# Binding an iron-only hydrogenase system regulator

The target is an iron-only hydrogenase system regulator from Eubacteriales.

Target sequence: MENRIAILGIIVEDRESSGEVNALLHEYGASIIGRMGLPHYRESCSIITIVMDSTIDTINALCGKLGRLKHVQVKSMMAK

Starting minibinder: MKVYVEVKDPEAARRYLSRRAEKLLKIVEEILREFLGKKISDEEFKAYMRAFRALLSGKGTYYFTPSQ

Computed backbone of the complex, before any changes:
């Protein structure tokens, strides 16, 4: 019910997974207030950090979906 | 190294910073260093954190460039 600020750190270690990650981030785009990243960092590793303003249920849903992707590491941090 | 930053909601970002962001940024910085520190150099991490602080303050707009 109440919105929270969360920070998600995402490491994509395989270029083939980047499309799936980007599709998920687009799906949750209304909940994302900003993002930053290092695409193609050193031999196809991508590093992404996003800031979400959303409910805990939505934050957890995105984290769960990202965590199921092959060669993707995700960690969420509630700012509050 | 170039860090791409996209601020989709600058007012929300600025509001977050004014509410206690300095203390929270220290905590987030420590966590992100553990998460990213094995992947990037110390100088690259410092540049990444400068971009992250800019993101939270609503300064500057860059586009995320997906990999091919």

All structures and binding outcomes here are computed predictions, not measurements.

## 1. L55D

What happens when L55D puts an acid in the binder's second helix?

The design comes out behind the starting sequence in the prediction, and the swap is dropped. Binder Leu55 rests against the target's Gly34, Met36 and Val51, whereas the aspartate version cannot be placed reliably. A charge is probably costly to bury on this nonpolar patch.

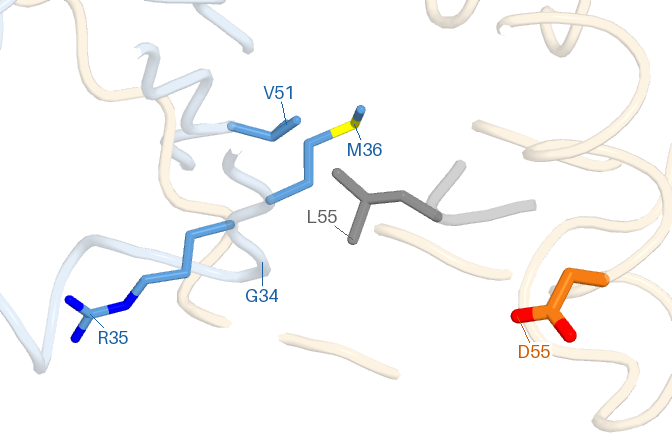
L55D is overlaid on the earlier pose, with the old side chain gray, the new one orange, and target Gly34, Arg35, Met36 and Val51 blue. Here and below, any dashes link polar atoms that lie close in one sampled model; the discussion ignores those that don't recur across predictions.

## 2. V3H + P66Y

How does V3H + P66Y, in the binder's first strand and a loop, fare?

The pair is predicted to impair binding and is discarded. Binder Val3 touches target Met36 and Leu38, while Pro66 has no lasting contact. The new arrangement is uncertain. Polar histidine may suit those greasy neighbors poorly, but either swap could be responsible.

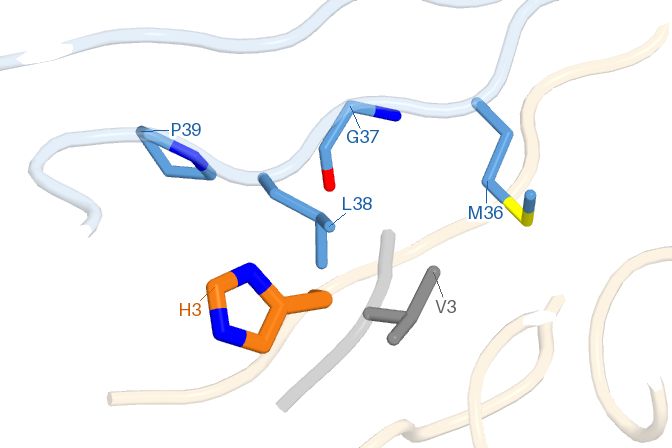
V3H is shown with target Met36, Gly37, Leu38 and Pro39.

## 3. F35W

Does enlarging a ring in the binder's first helix with F35W make a difference?

The prediction is about level, so the starting design stays. Binder Phe35 lies across target Gly9, Ile10, Ile11, Gln73, Val74 and Lys75. Tryptophan might cover the same surface, although its modelled position is too doubtful to confirm this.

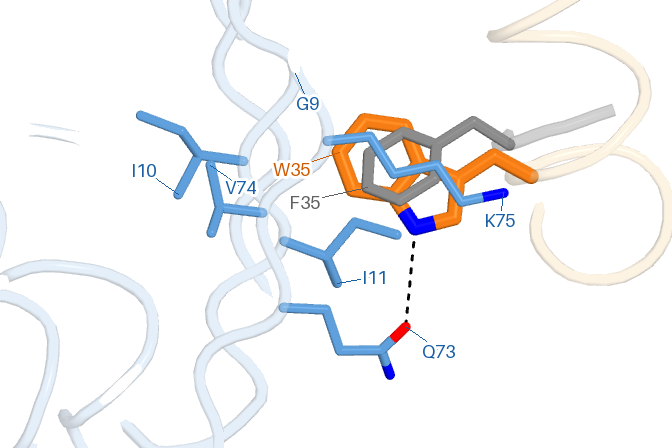
F35W appears beside target Gly9 to Ile11 and Gln73 to Lys75.

## 4. S41E

What does S41E do in the loop between the binder's helices?

It is predicted to improve binding and becomes part of the best design so far. Binder Ser41 only grazes the target's Tyr41, but Glu41 hydrogen-bonds to that tyrosine through its own backbone. The swap may settle the loop, and its negative charge could suit nearby target Arg42.

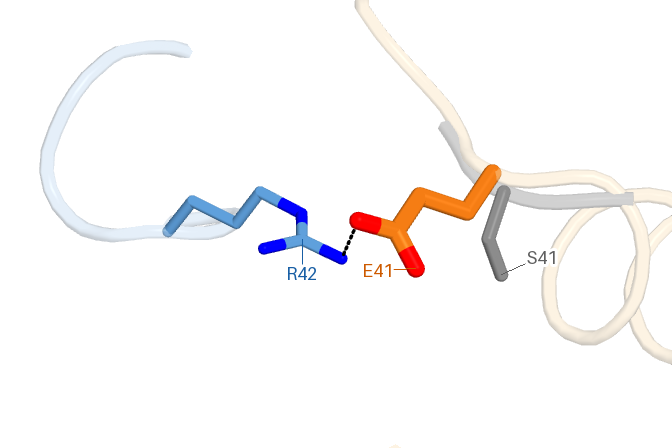
S41E is drawn with target Arg42.

## 5. L36F

How does an aromatic ring fare when L36F adds it to the binder's first helix?

This design comes out ahead in the prediction, and L36F is carried forward with S41E. Both leucine and phenylalanine contact the target's Ile11 and Ile47. Since the partners are unchanged, the larger side chain plausibly fills the same hydrophobic space more completely.

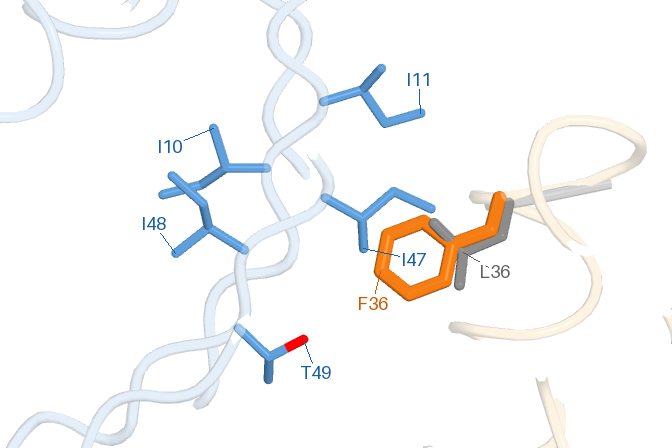
L36F is shown among target Ile10, Ile11, Ile47, Ile48 and Thr49.

## 6. Y16M

What follows when Y16M trades a ring for a flexible chain in the same helix?

Predicted binding is essentially unchanged, and tyrosine stays. Binder Tyr16 touches target Ile5, while methionine also reaches Ile7 and Val51. Meanwhile, binder Leu24 loses its contact with target Ile7, so the gains and the loss may cancel.

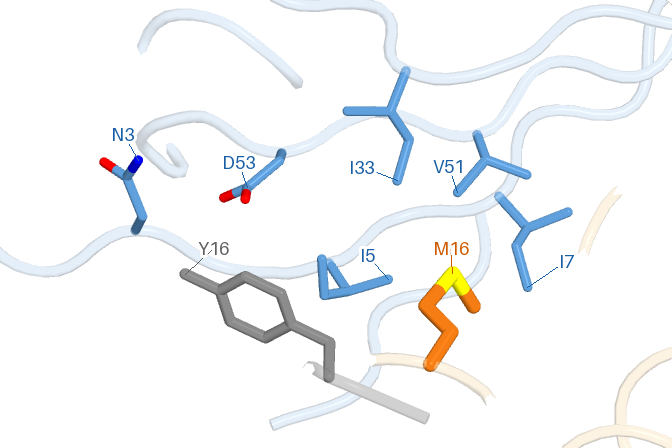
Y16M appears with target residues including Ile5, Ile7 and Val51.

## 7. F52H

What is the effect of F52H in the binder's second helix?

The design falls far behind the best design so far in the prediction and is set aside. Binder Phe52 nestles among target Ile7, Met36, Thr49 and Val51. With histidine, no dependable binding arrangement emerges. Its smaller, polar ring likely finds too few hydrogen-bond partners on this mostly nonpolar surface.

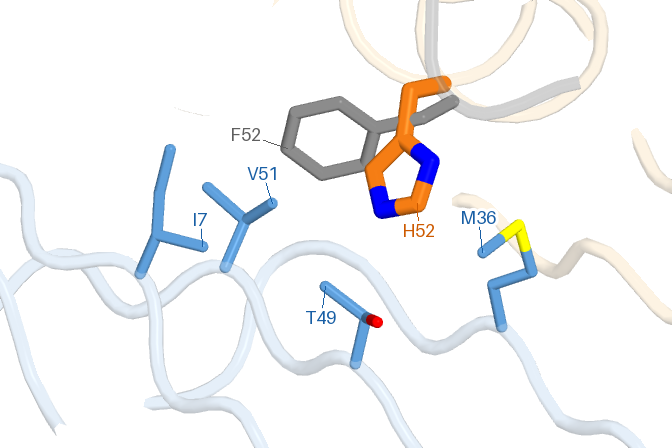
F52H is drawn against target Ile7, Met36, Thr49 and Val51.

## 8. A51V

How does the neighboring binder position respond to A51V?

The swap is predicted to impair binding severely, so alanine remains. Binder Ala51 merely brushes target Met36, and the valine design has no trustworthy placement, leaving the contacts unable to explain so large a loss. Branched valine may crowd its surroundings or destabilize the helix.

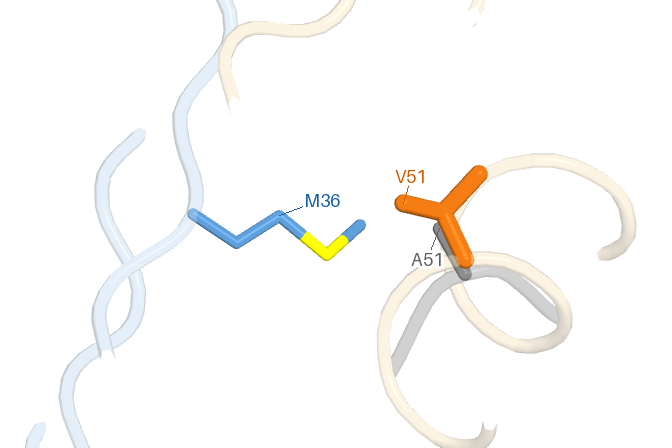
A51V is shown next to target Met36.

## 9. F35N

What happens when F35N places an amide in the binder's first helix?

The prediction puts this design far behind, and it is dropped. Binder Phe35 spans the target strands around Gly9 and Val74, but where the asparagine version sits is unclear. Given that tryptophan is tolerated, the site seems to need a broad hydrophobic face, which asparagine lacks.

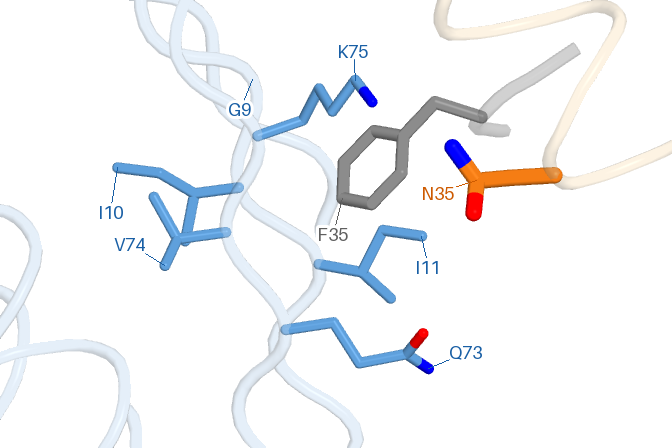
F35N is overlaid on the earlier pose, with target Gly9 to Ile11 and Gln73 to Lys75.

## 10. Y4K

Does Y4K, which adds a charge to the binder's first strand, matter?

The design roughly ties in the prediction, and the swap is not kept. Tyrosine and lysine make the same backbone-to-backbone hydrogen bond with target Gly37. That bond uses no side-chain atoms, which probably explains why such different residues perform alike.

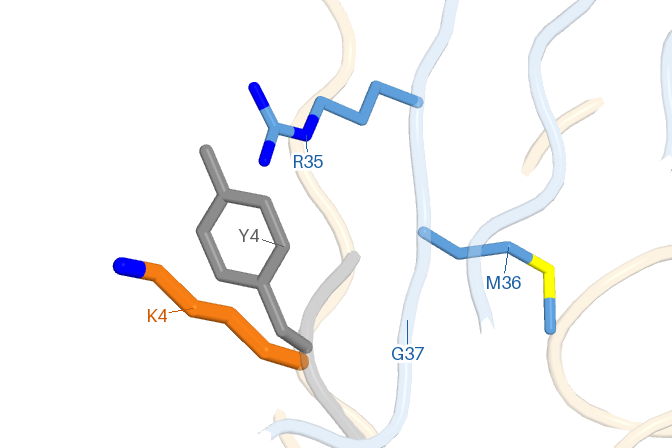
Y4K appears alongside target Arg35, Met36 and Gly37.

## 11. V3L + E44F

What comes of V3L + E44F, in the binder's first strand and second helix?

Together they are predicted to impair binding greatly, and neither is retained. Beforehand, binder Val3 touches target Leu38, and binder Glu44 both leans on target Tyr41 and hydrogen-bonds to it. The new contacts cannot be read with confidence. Phenylalanine's side chain cannot make that bond, and leucine may fit differently, but their effects are not separated.

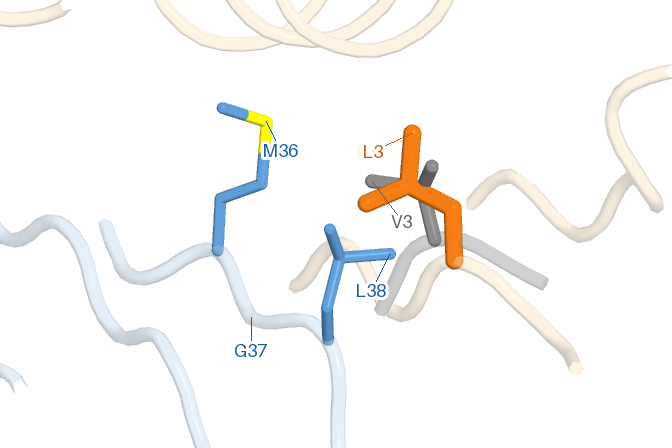
V3L is drawn with target Met36, Gly37 and Leu38.

## 12. D9R

How does reversing a charge with D9R, in the loop before the binder's first helix, turn out?

It comes out ahead in the prediction and joins S41E and L36F. Arg9 preserves aspartate's packing and backbone hydrogen bond with target Ile33. It also touches target Ala30 and hydrogen-bonds to its backbone, suggesting that a long hydrogen-bond donor suits this spot.

Elsewhere, binder Leu17 gains contact with target Ile33 and Val51, while binder Lys8 and Leu24 stop packing against target Ile33 and Ile7, respectively.

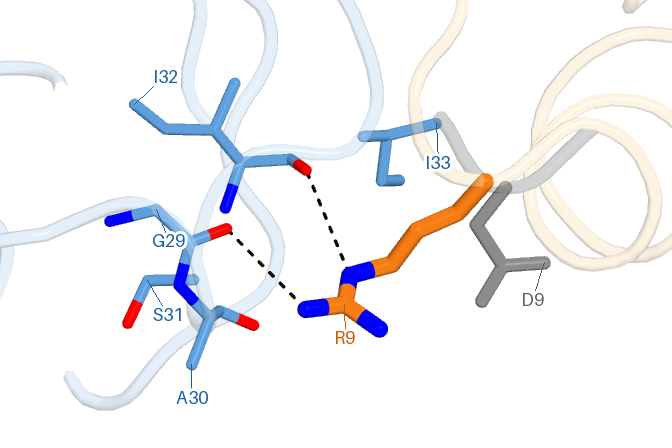
D9R is shown beside the target stretch from Gly29 to Ile33.

## 13. I27Q + F35V

What does I27Q + F35V do in the binder's first helix?

The design lands far behind in the prediction and is discarded. Gln27 reaches target Met77, where Ile27 has no stable contact. Val35 keeps target Gly9, Ile11 and Lys75 but loses Ile10, Gln73 and Val74.

Binder Glu34 gains a salt bridge to target Lys75, binder Leu32 trades target Met77 for Thr49, and binder Leu17 leaves target Ile33 and Val51. The missing ring is a likely cause, consistent with F35N, though neither swap is tested alone.

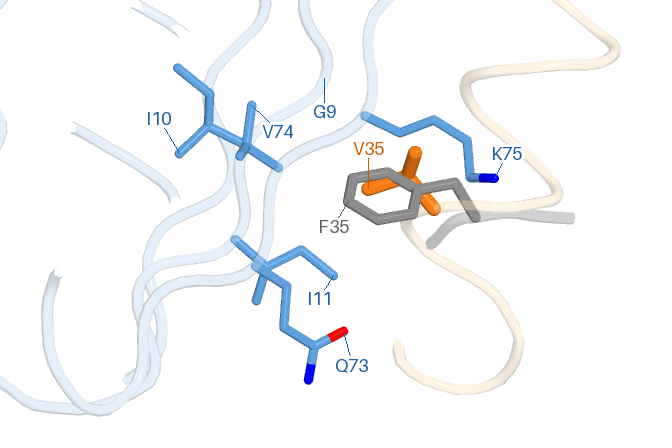
F35V appears over target Gly9 to Ile11 and Gln73 to Lys75.

## 14. K39E

What results when K39E reverses a charge between the binder's helices?

A large impairment of binding is predicted, so lysine stays. Binder Lys39 lies against target Ile11 and Cys45 and forms a salt bridge with Glu13. The glutamate design has no reliable modelled position. Replacing that attraction with repulsion between acids is a plausible reason.

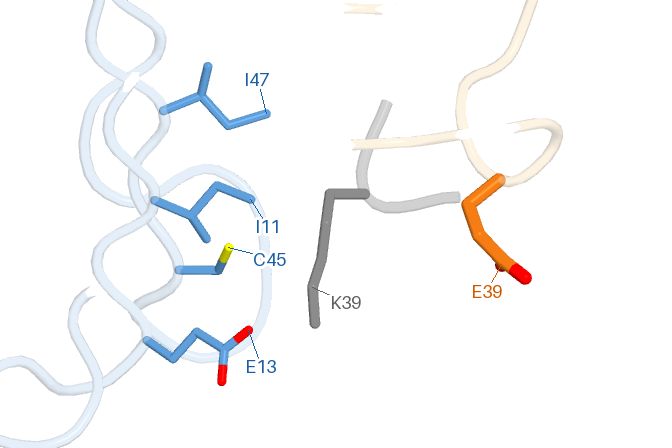
K39E is overlaid on the earlier pose, near target Ile11, Glu13, Cys45 and Ile47.

## 15. K39L

How does the uncharged swap K39L fare at the same position?

It comes out behind the best design so far in the prediction and is not adopted. Leucine still touches target Ile11 and Cys45, but the bridge to Glu13 disappears. Binder Arg9 gains a salt bridge with target Asp53, while binder Leu17 loses target Ile5, Ile33 and Val51. The setback is smaller than with K39E, as expected if Glu13 favors a positive partner and repels a negative one.

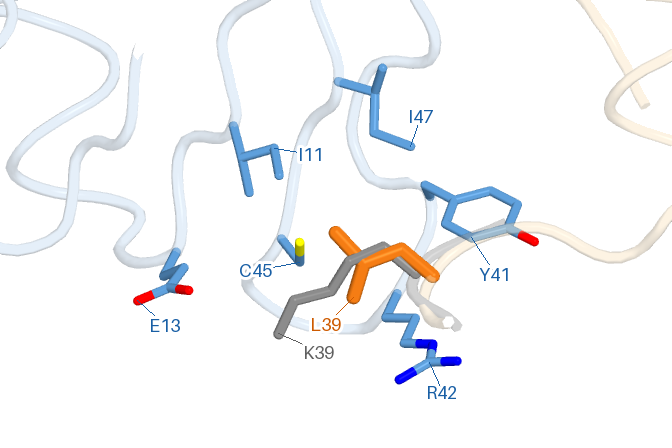
K39L is drawn with target residues including Ile11, Glu13 and Cys45.

## 16. A12V + I31F

What happens when A12V + I31F enlarges two side chains in the binder's first helix?

The pair is predicted to improve binding, and both swaps are kept. Val12 touches target Ile33, as alanine does. Phe31 retains isoleucine's contacts with target Lys75 and Met77 and adds Ile7 and Ser76.

Binder Ile27 and Leu32 now reach target Met77 and Thr49, respectively, while binder Met1, Val5 and Leu17 lose target Tyr41, Met36 and Ile5. The ring's wider coverage may help, but the credit belongs to the pair.

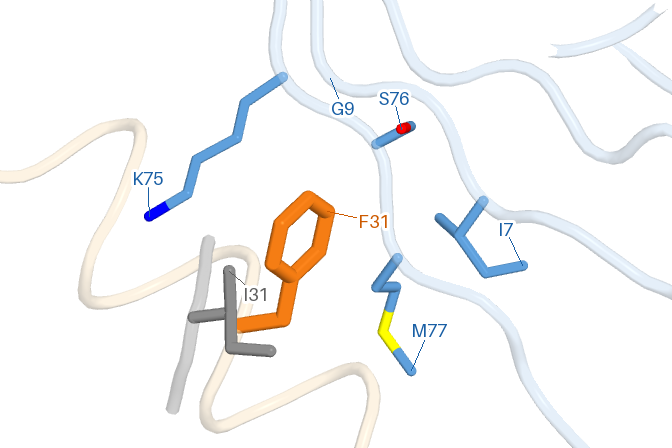
I31F is shown with target Ile7, Gly9, Lys75, Ser76 and Met77.

## What this target wants from a binder

The best design overall carries D9R + A12V + I31F + L36F + S41E. It comes out far ahead of the start in the prediction, with a confidently modelled interface.

Final sequence: MKVYVEVKRPEVARRYLSRRAEKLLKIVEEFLREFFGKKIEDEEFKAYMRAFRALLSGKGTYYFTPSQ

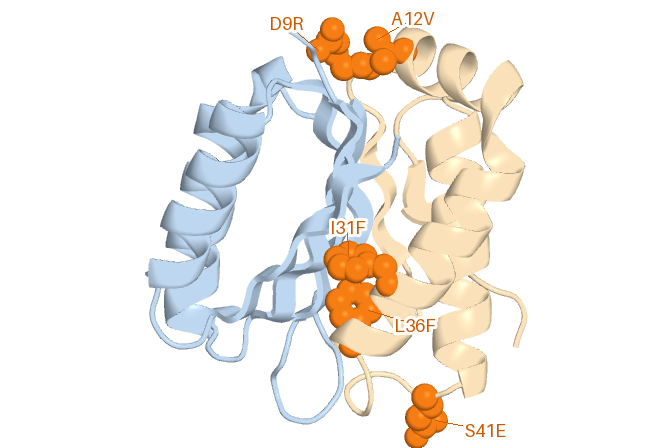
The final complex has the target in pale blue, the binder in pale orange, and side chains changed from the start as orange spheres.

The predictions favor broad hydrophobic coverage of the target's strands. Binder position 35 suits a large aromatic ring over target Gly9 and its neighbors, and phenylalanine beats leucine at position 36. Binder Phe31 and Val12 are favored as a pair. Phe52 and Leu55 cover the area around target Met36, as does the untested binder Tyr48, which also hydrogen-bonds to target Thr49.

Around this core, the predictions favor matched polar partners: binder Lys39 for target Glu13, and binder Glu41 and Glu44 for target Tyr41 and Arg42. Both glutamates form salt bridges with Arg42 in the final model. Arginine is preferred to aspartate at binder position 9, although its contacts with target Ala30 do not persist. Binder positions 4, 6, 8 and 9 supply backbone hydrogen bonds, with position 4 accepting tyrosine or lysine.

The predictions argue against shrinking binder Phe35, putting polar groups at positions 52 or 55, replacing Ala51 with the bulkier valine, and removing or, especially, reversing the positive charge at position 39.